An isoleucine sits at the heart of this site, on a target helix where binder side chains gather around it, with charged residues a turn or two away. The target is an RsbT co-antagonist protein RsbRD N-terminal domain-containing protein from Chlorobiaceae. All structures and binding effects here are inferred by computation, not observed.

Target sequence: MTRAWEQIVKENRNVLLERWTSSVVAMLPGGMSHGSLVATAIAEELGVLLDAVADRSMQAAEPIMRITRILAVQDIPPSKSLSILFMLKGMIEALPVECDHPCRDRLEELTLQAFDSYMKHRETIYQIKYDEARRKMHMALRRAEA

Starting minibinder, 71 residues: MVEEVKKRIEELKEIVKEASKDEEPDEEAVEEADKEVDEFLEKSKKLGFSENSIFYFLLLIKNGAGLYPSP

A model of the two together, with the target as the first chain:
């Protein structure tokens, strides 16, 4: 059974996606607006996530993981990164539809999932940075011995 | 250009995964895989990709190869 707010989101998918993508891409560092690899990836994954917001049979975990990975790599703070779901809430509330309690609950649930995913990415990023620094130092020492 | 980068990332992901799959990986094989990754990242830098994009490529390769399991 599809909730009324989910149906309105589906009916307005293209407008919501255009507005949402524009707002999220605007968070990226300057120079990302030229159809960059990063901006293109964000646009694709926001489309997948929007479909999963409106259809609980679709898994939101994958697009959340991919979007939060991009945002974490771009060093966008967690509060700003998580605000992407608050942006969507505002855009849904601008439609002739009530963002009722189940609608708010859905978006809050996804925000918490995004927080977990974002923090996991930050952890992995630091591990990679640490390991790469060690590897580069090891390589430099081996060159000096030759 | 973008499609060539994506293709190379997938190739390097498999190369790193294969070099690191054993409990005691061959150190020489791991070093060779790392050199191929370094060459790709340097080429990408010369093509004008930003530092954050270069790191994103590195993250996709190394994390995608399974080197950094979650806690």

That isoleucine is Ile128. The binder meets it with Phe55, Leu58 and Leu59 of helix 3 and Tyr68 of the tail. Binder helix 2 offers acids to target Arg135 and Arg142, while helix 1 rests on target Leu37. Each variant is made from, and compared with, the best design so far, called the incumbent.

What does Asp38Asn do to the interaction with the target?

Prediction: It loosens the interaction greatly. Asp38, on binder helix 2, forms a salt bridge with target Arg135, though it also lies near the target's negative Glu132. Asparagine keeps the shape but drops the charge, and the variant has no reliable modelled position on the target. The attraction seems to outweigh the repulsion.

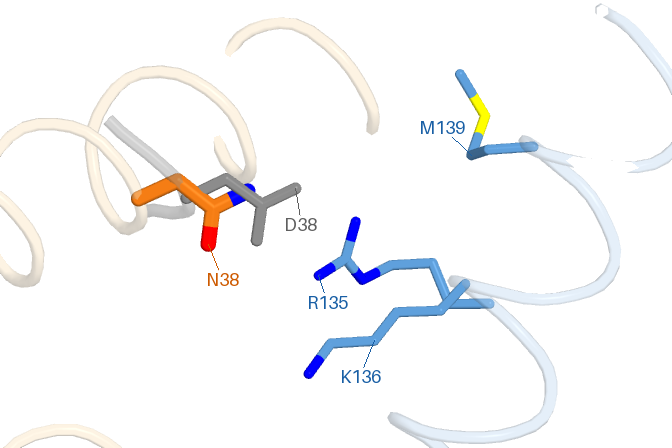
Asp38Asn, with the old side chain gray, the new one orange, and target Arg135, Lys136 and Met139 blue. Throughout, dashed lines are the polar contacts of just the one model drawn; some don't hold up in repeat predictions, and the text doesn't count them.

Would Ser70Tyr be a gain or a loss for binding?

Prediction: A loss. Ser70, in the binder's tail, makes no lasting contact. Tyrosine reaches target Lys120, His121 and Thr124 and hydrogen-bonds to His121. These added contacts do not explain the decline.

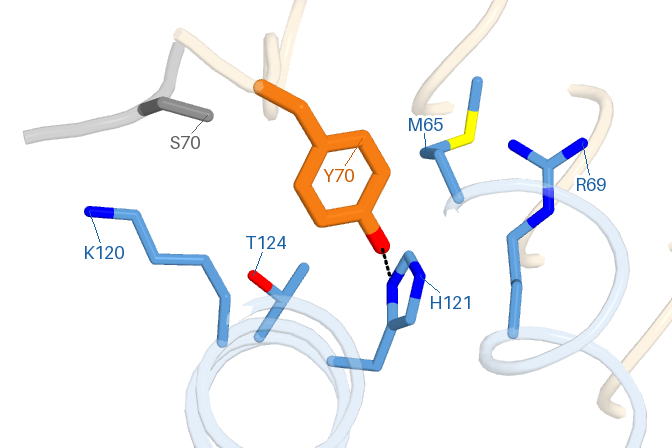
Ser70Tyr near target Lys120, His121 and Thr124, with the old binder laid onto the new pose.

Should Leu60Phe worry us or please us?

Prediction: It should worry us, as binding is expected to worsen sharply. Leu60, on binder helix 3, only grazes target Arg69. With phenylalanine no convincing complex emerges, perhaps because the rigid ring does not fit where leucine does.

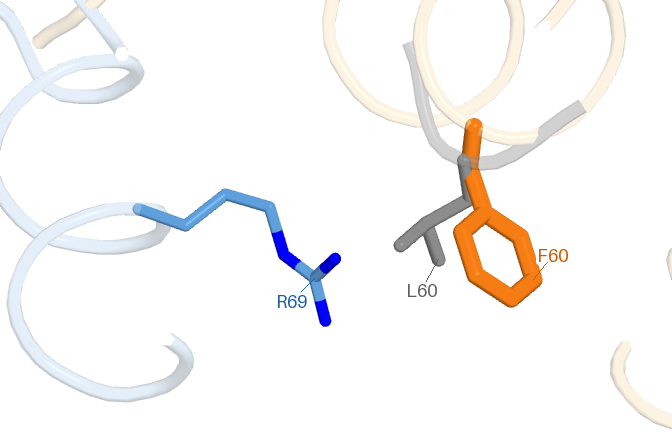
Leu60Phe beside target Arg69, with the variant laid onto the earlier pose.

What would you expect Lys6Ile+Tyr68Arg to do to binding strength, if anything?

Prediction: Probably weaken it greatly. Lys6, on binder helix 1, leans on target Leu37. Binder Tyr68 covers target Thr124, Gln127, Ile128 and Asp131, hydrogen-bonding to the last. The variant cannot be placed with confidence. Losing the ring's broad surface is a plausible cause, but the two swaps cannot be separated.

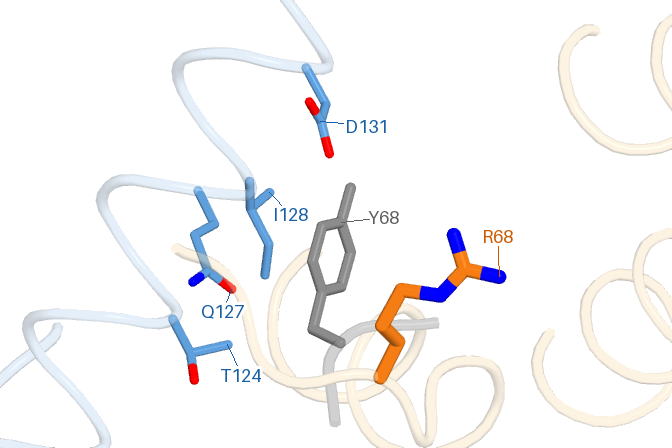
Tyr68Arg near target Thr124, Gln127, Ile128 and Asp131, with the variant laid onto the earlier pose.

Does Leu58Ser+Leu59Arg compromise binding or strengthen it?

Prediction: Binding is severely compromised. Both binder leucines press on target Ile128, with Leu58 also reaching Glu132 and Leu59 reaching Arg69 and Ile125. The variant's placement is unresolved. Serine removes nonpolar surface, and arginine would bring positive charge near target Arg69, so either could be responsible.

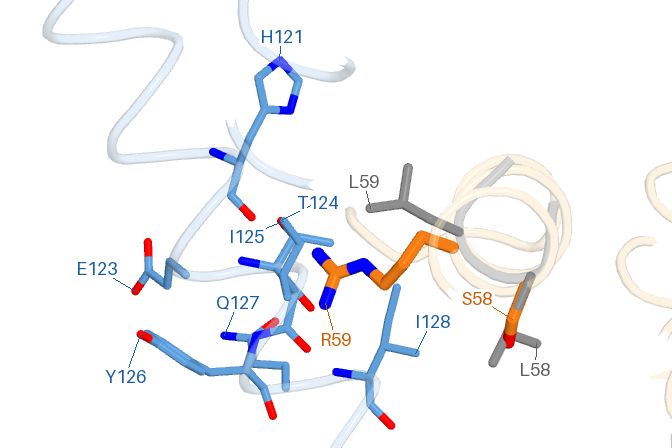
Leu58Ser+Leu59Arg near target Thr124, Ile125 and Ile128, with the variant laid onto the earlier pose.

Is Asn52Asp+Tyr56Asp harmful or helpful to the complex?

Prediction: Very harmful. On binder helix 3, Asn52 touches target Gln74, and Tyr56 lies across target Arg69, Ile70 and Val73. No dependable arrangement is found for the variant. Carboxylates are costly to strip of water, which may make them poor partners for this partly nonpolar patch.

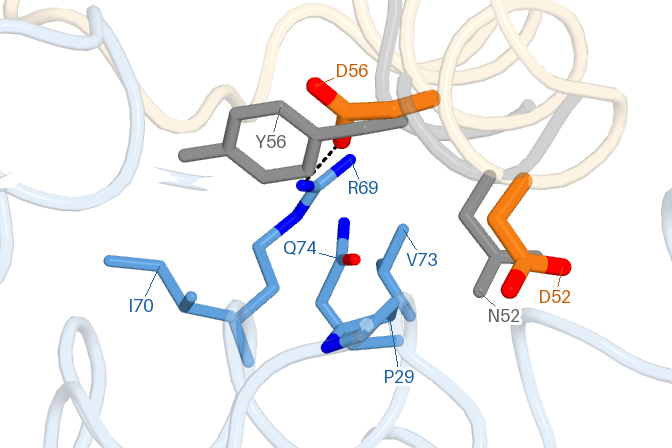
Asn52Asp+Tyr56Asp with target Arg69, Ile70, Val73 and Gln74.

What does Leu58Met do to the interaction?

Prediction: It loosens it. Binder Leu58 sits against target Ile128 and Glu132, whereas methionine leaves the docking uncertain. Both are nonpolar, so leucine's branched, less flexible shape may be what suits this spot.

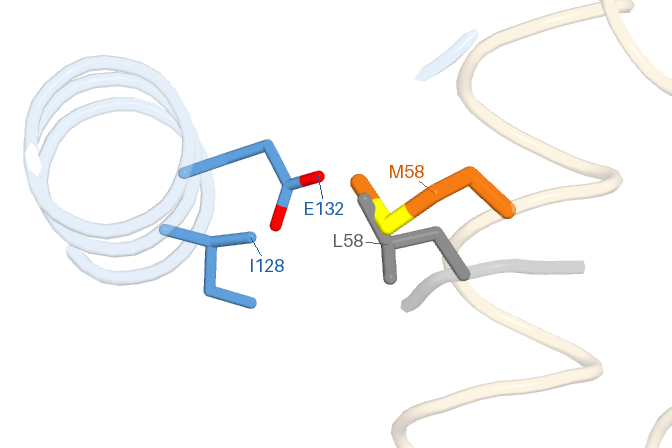
Leu58Met with target Ile128 and Glu132.

Would Ser50Arg count as a gain or a loss?

Prediction: A loss for binding. Ser50, in the binder loop before helix 3, has no consistent partner on the target, and the arginine variant yields no trustworthy pose. The contacts offer no explanation.

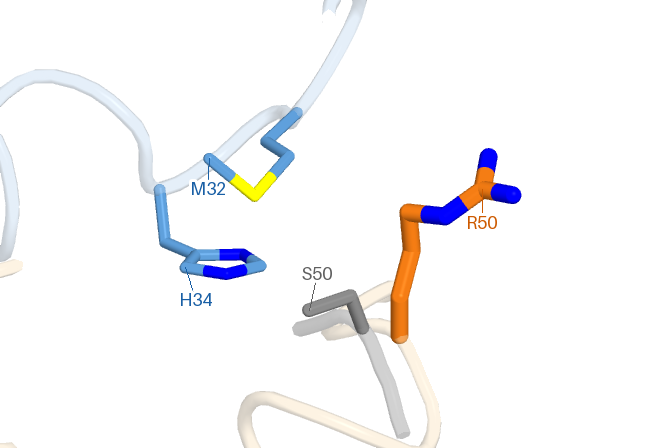
Ser50Arg with target Met32 and His34.

Is Asn52Asp+Phe55Tyr cause for concern or for hope?

Prediction: Concern, since computed binding is far worse. Binder Asn52 adjoins target Gln74, and Phe55 nestles among target Val73, Ile125, Ile128 and Lys129. The variant finds no clear seat. Burying a hydroxyl among those side chains could be costly, as could the new charge at position 52.

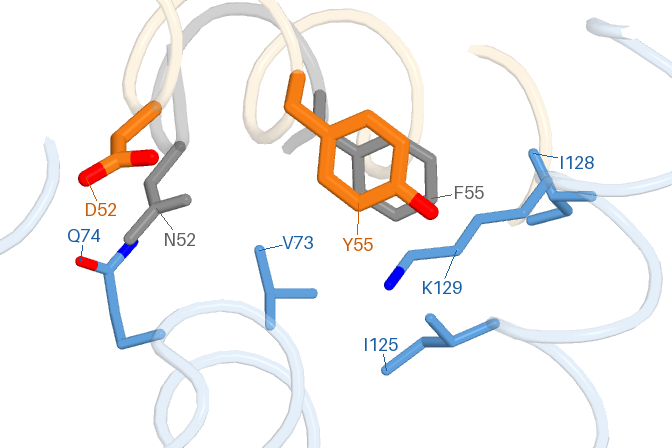
Asn52Asp+Phe55Tyr with target Val73, Gln74, Ile125, Ile128 and Lys129.

What would you expect of Asn52Glu for binding strength?

Prediction: Probably a large weakening. The neutral binder amide beside target Gln74 becomes a longer acid, and the bound arrangement becomes doubtful. Repulsion from nearby target Asp75 is one possibility, which would also fit both variants containing Asn52Asp.

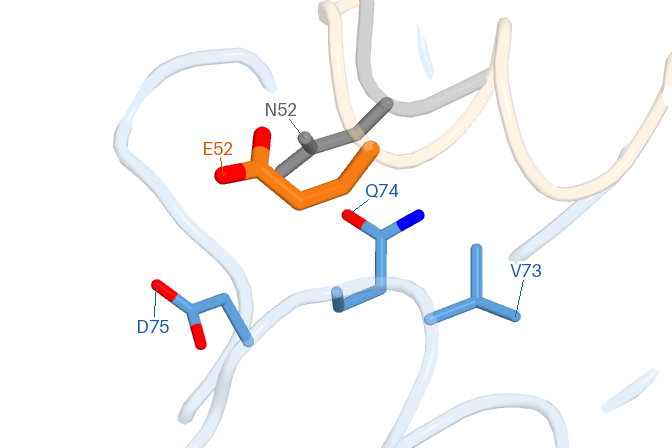
Asn52Glu with target Val73, Gln74 and Asp75.

Does Phe55Leu compromise binding or strengthen it?

Prediction: It strengthens it, and this variant replaces the start as incumbent. Leucine keeps the ring's contacts with target Val73 and Lys129 but gives up Ile125 and Ile128. Elsewhere, binder Val5 now meets target Leu37, and binder Pro71 meets target Lys120. A smaller nonpolar side chain may let the whole binder settle more comfortably.

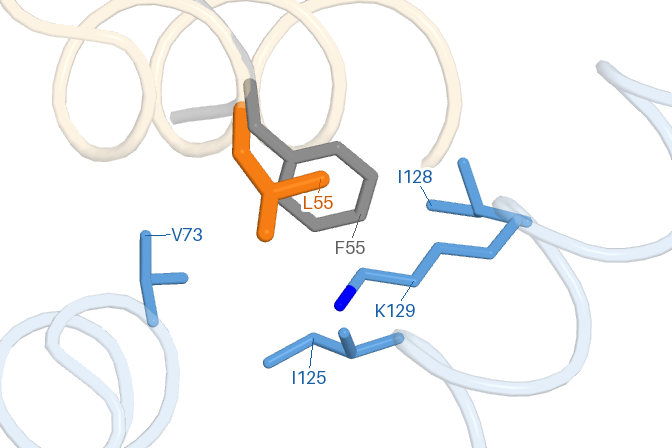
Phe55Leu with target Val73, Ile125, Ile128 and Lys129.

Is Ser53Glu harmful or helpful to the complex?

Prediction: Helpful, so it joins Phe55Leu in the incumbent. On binder helix 3, serine brushes target Val38 and Gln74, while glutamate brushes target Met32, Ser36 and Val38. Its longer reach may help, but such faint contacts do not settle the reason.

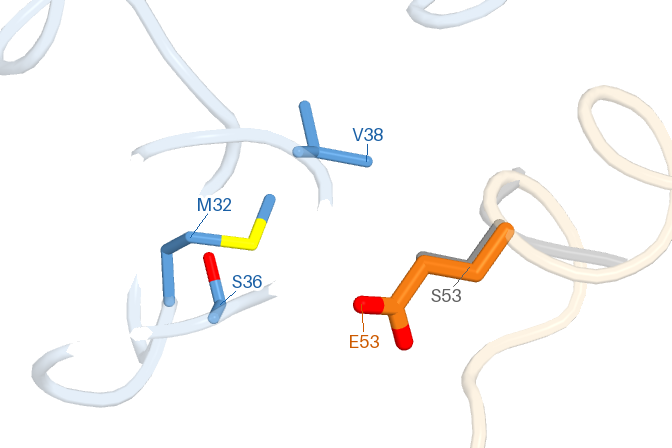
Ser53Glu with target Met32, Ser36 and Val38.

What does Leu59Val+Pro71Asn do to the interaction?

Prediction: It tightens it, and both swaps are carried forward. Binder Val59 retains target Arg69, Ile125 and Ile128 and adds Val73, while binder Lys62 gains contact with Ile128. At the tail's end, Asn71 keeps target Lys120 and His121 but loses proline's contacts with Met65 and Ser117. Compact valine may seat helix 3 better, though neither swap can be credited alone.

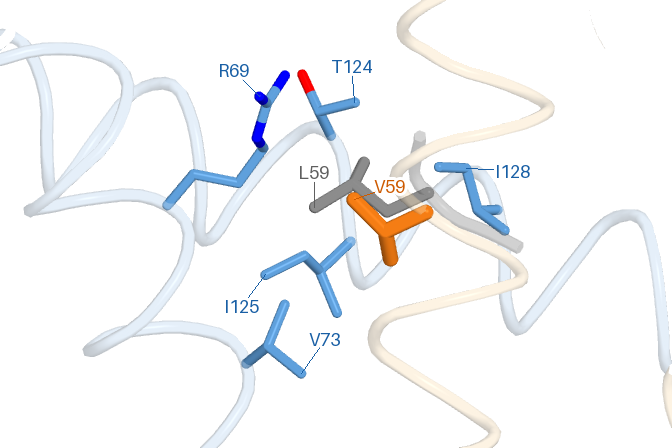
Leu59Val with target Arg69, Val73, Ile125 and Ile128.

Would Tyr56Ile+Asn71Tyr be a gain or a loss for binding?

Prediction: A large loss. In the incumbent, Tyr56 spans target Leu37, Val38, Ile70 and Val73, of which isoleucine reaches only the valines. Binder Tyr71 keeps target Lys120 but loses His121. A new hydrogen bond from binder Asn52 to target Gln74 does not make up the difference. Reduced nonpolar coverage at position 56 is a likely contributor, although the tail swap may share the blame.

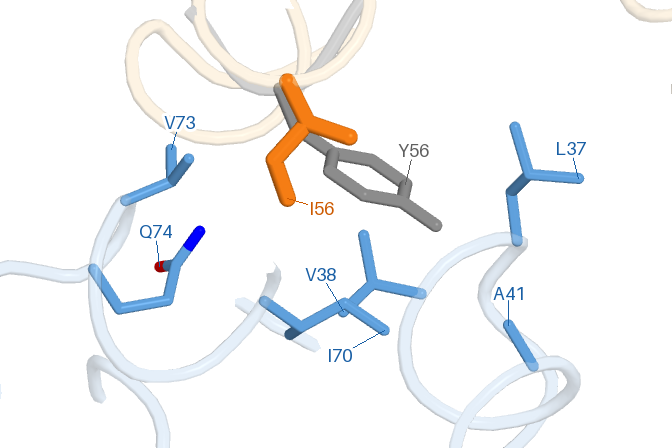
Tyr56Ile with target Leu37, Val38, Ile70 and Val73.

Should we fear Tyr68Asp or welcome it?

Prediction: Fear it, as modelled binding worsens. Binder Tyr68 lies along target Thr124, Gln127 and Ile128 and hydrogen-bonds to Asp131. Aspartate holds none of these contacts, presumably being too short and repelled by Asp131. The hydrogen bond between binder Asn52 and target Gln74 appears here too, without rescuing the variant.

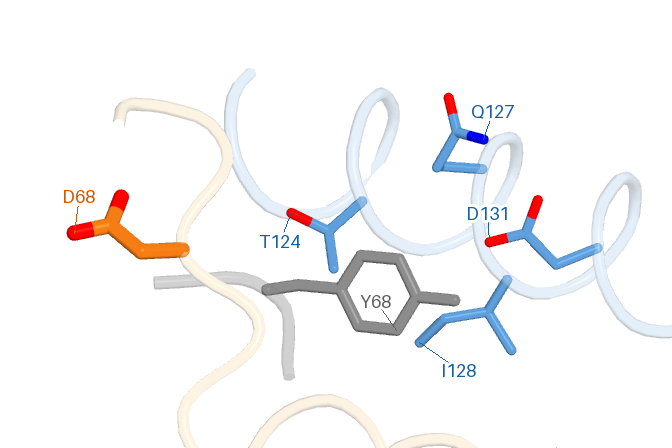
Tyr68Asp with target Thr124, Gln127, Ile128 and Asp131.

What would you expect Asp38Asn+Glu53Asp to do to binding strength, if anything?

Prediction: Probably weaken it. Binder position 38 trades its salt bridge with target Arg135 for a hydrogen bond. The incumbent's Glu53 rests on target Met32, whereas the shorter aspartate only skims target Val38. Binder Val59 also loses target Ile125. In return, binder Asn52 hydrogen-bonds to target Gln74, and binder Lys62 no longer lies near the like-charged Arg135. Since Asp38Asn fares badly alone in the starting design, the lost charge probably contributes.

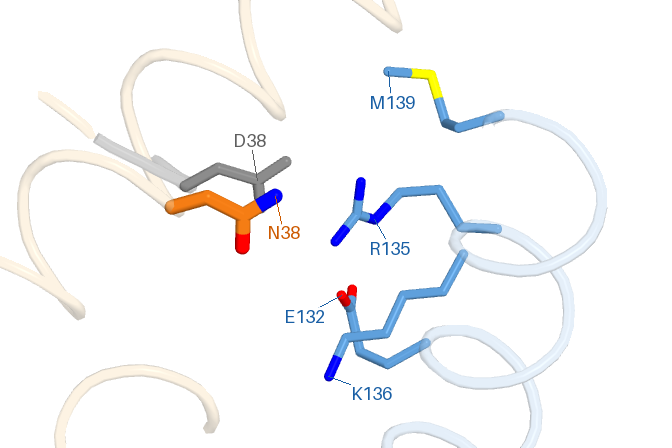
Asp38Asn with target Glu132, Arg135, Lys136 and Met139.

The best design overall carries Ser53Glu+Phe55Leu+Leu59Val+Pro71Asn. It ranks far above the start, and its interface is predicted with confidence.

Final sequence: MVEEVKKRIEELKEIVKEASKDEEPDEEAVEEADKEVDEFLEKSKKLGFSENEILYFLVLIKNGAGLYPSN

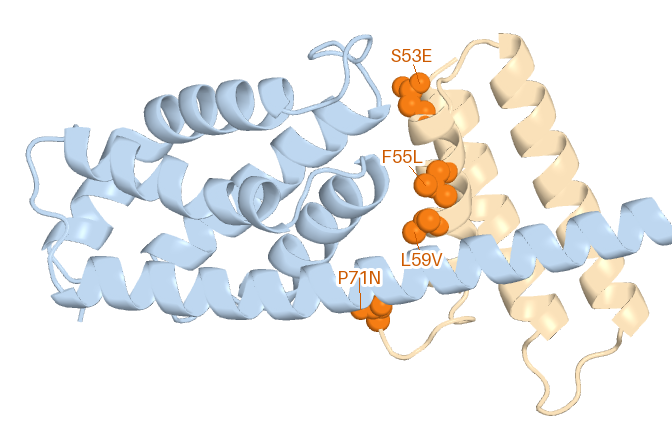
The whole final complex, with the target pale blue, the binder pale orange, and side chains that differ from the start as orange spheres.

The predictions favor a binder whose helix 3 lays modestly sized, branched nonpolar side chains over target Val73, Ile125 and Ile128: Leu55, Leu58 and Val59, the last judged only together with Asn71. They favor tyrosines on either side, with Tyr56 covering the patch around target Ile70 and Tyr68 reaching target Asp131. Among the binder's polar positions, they prefer an acid at 38 facing target Arg135, glutamate at 53 near target Met32, and neutral asparagine at 52.

They count against an acid at binder position 52 or 68, methionine at 58, and larger side chains at 50, 60 and 70. Paired swaps also warn against making positions 55, 56, 58 and 59 more polar. In these models, fit and well-placed charge appear to matter more than simply touching more of the target.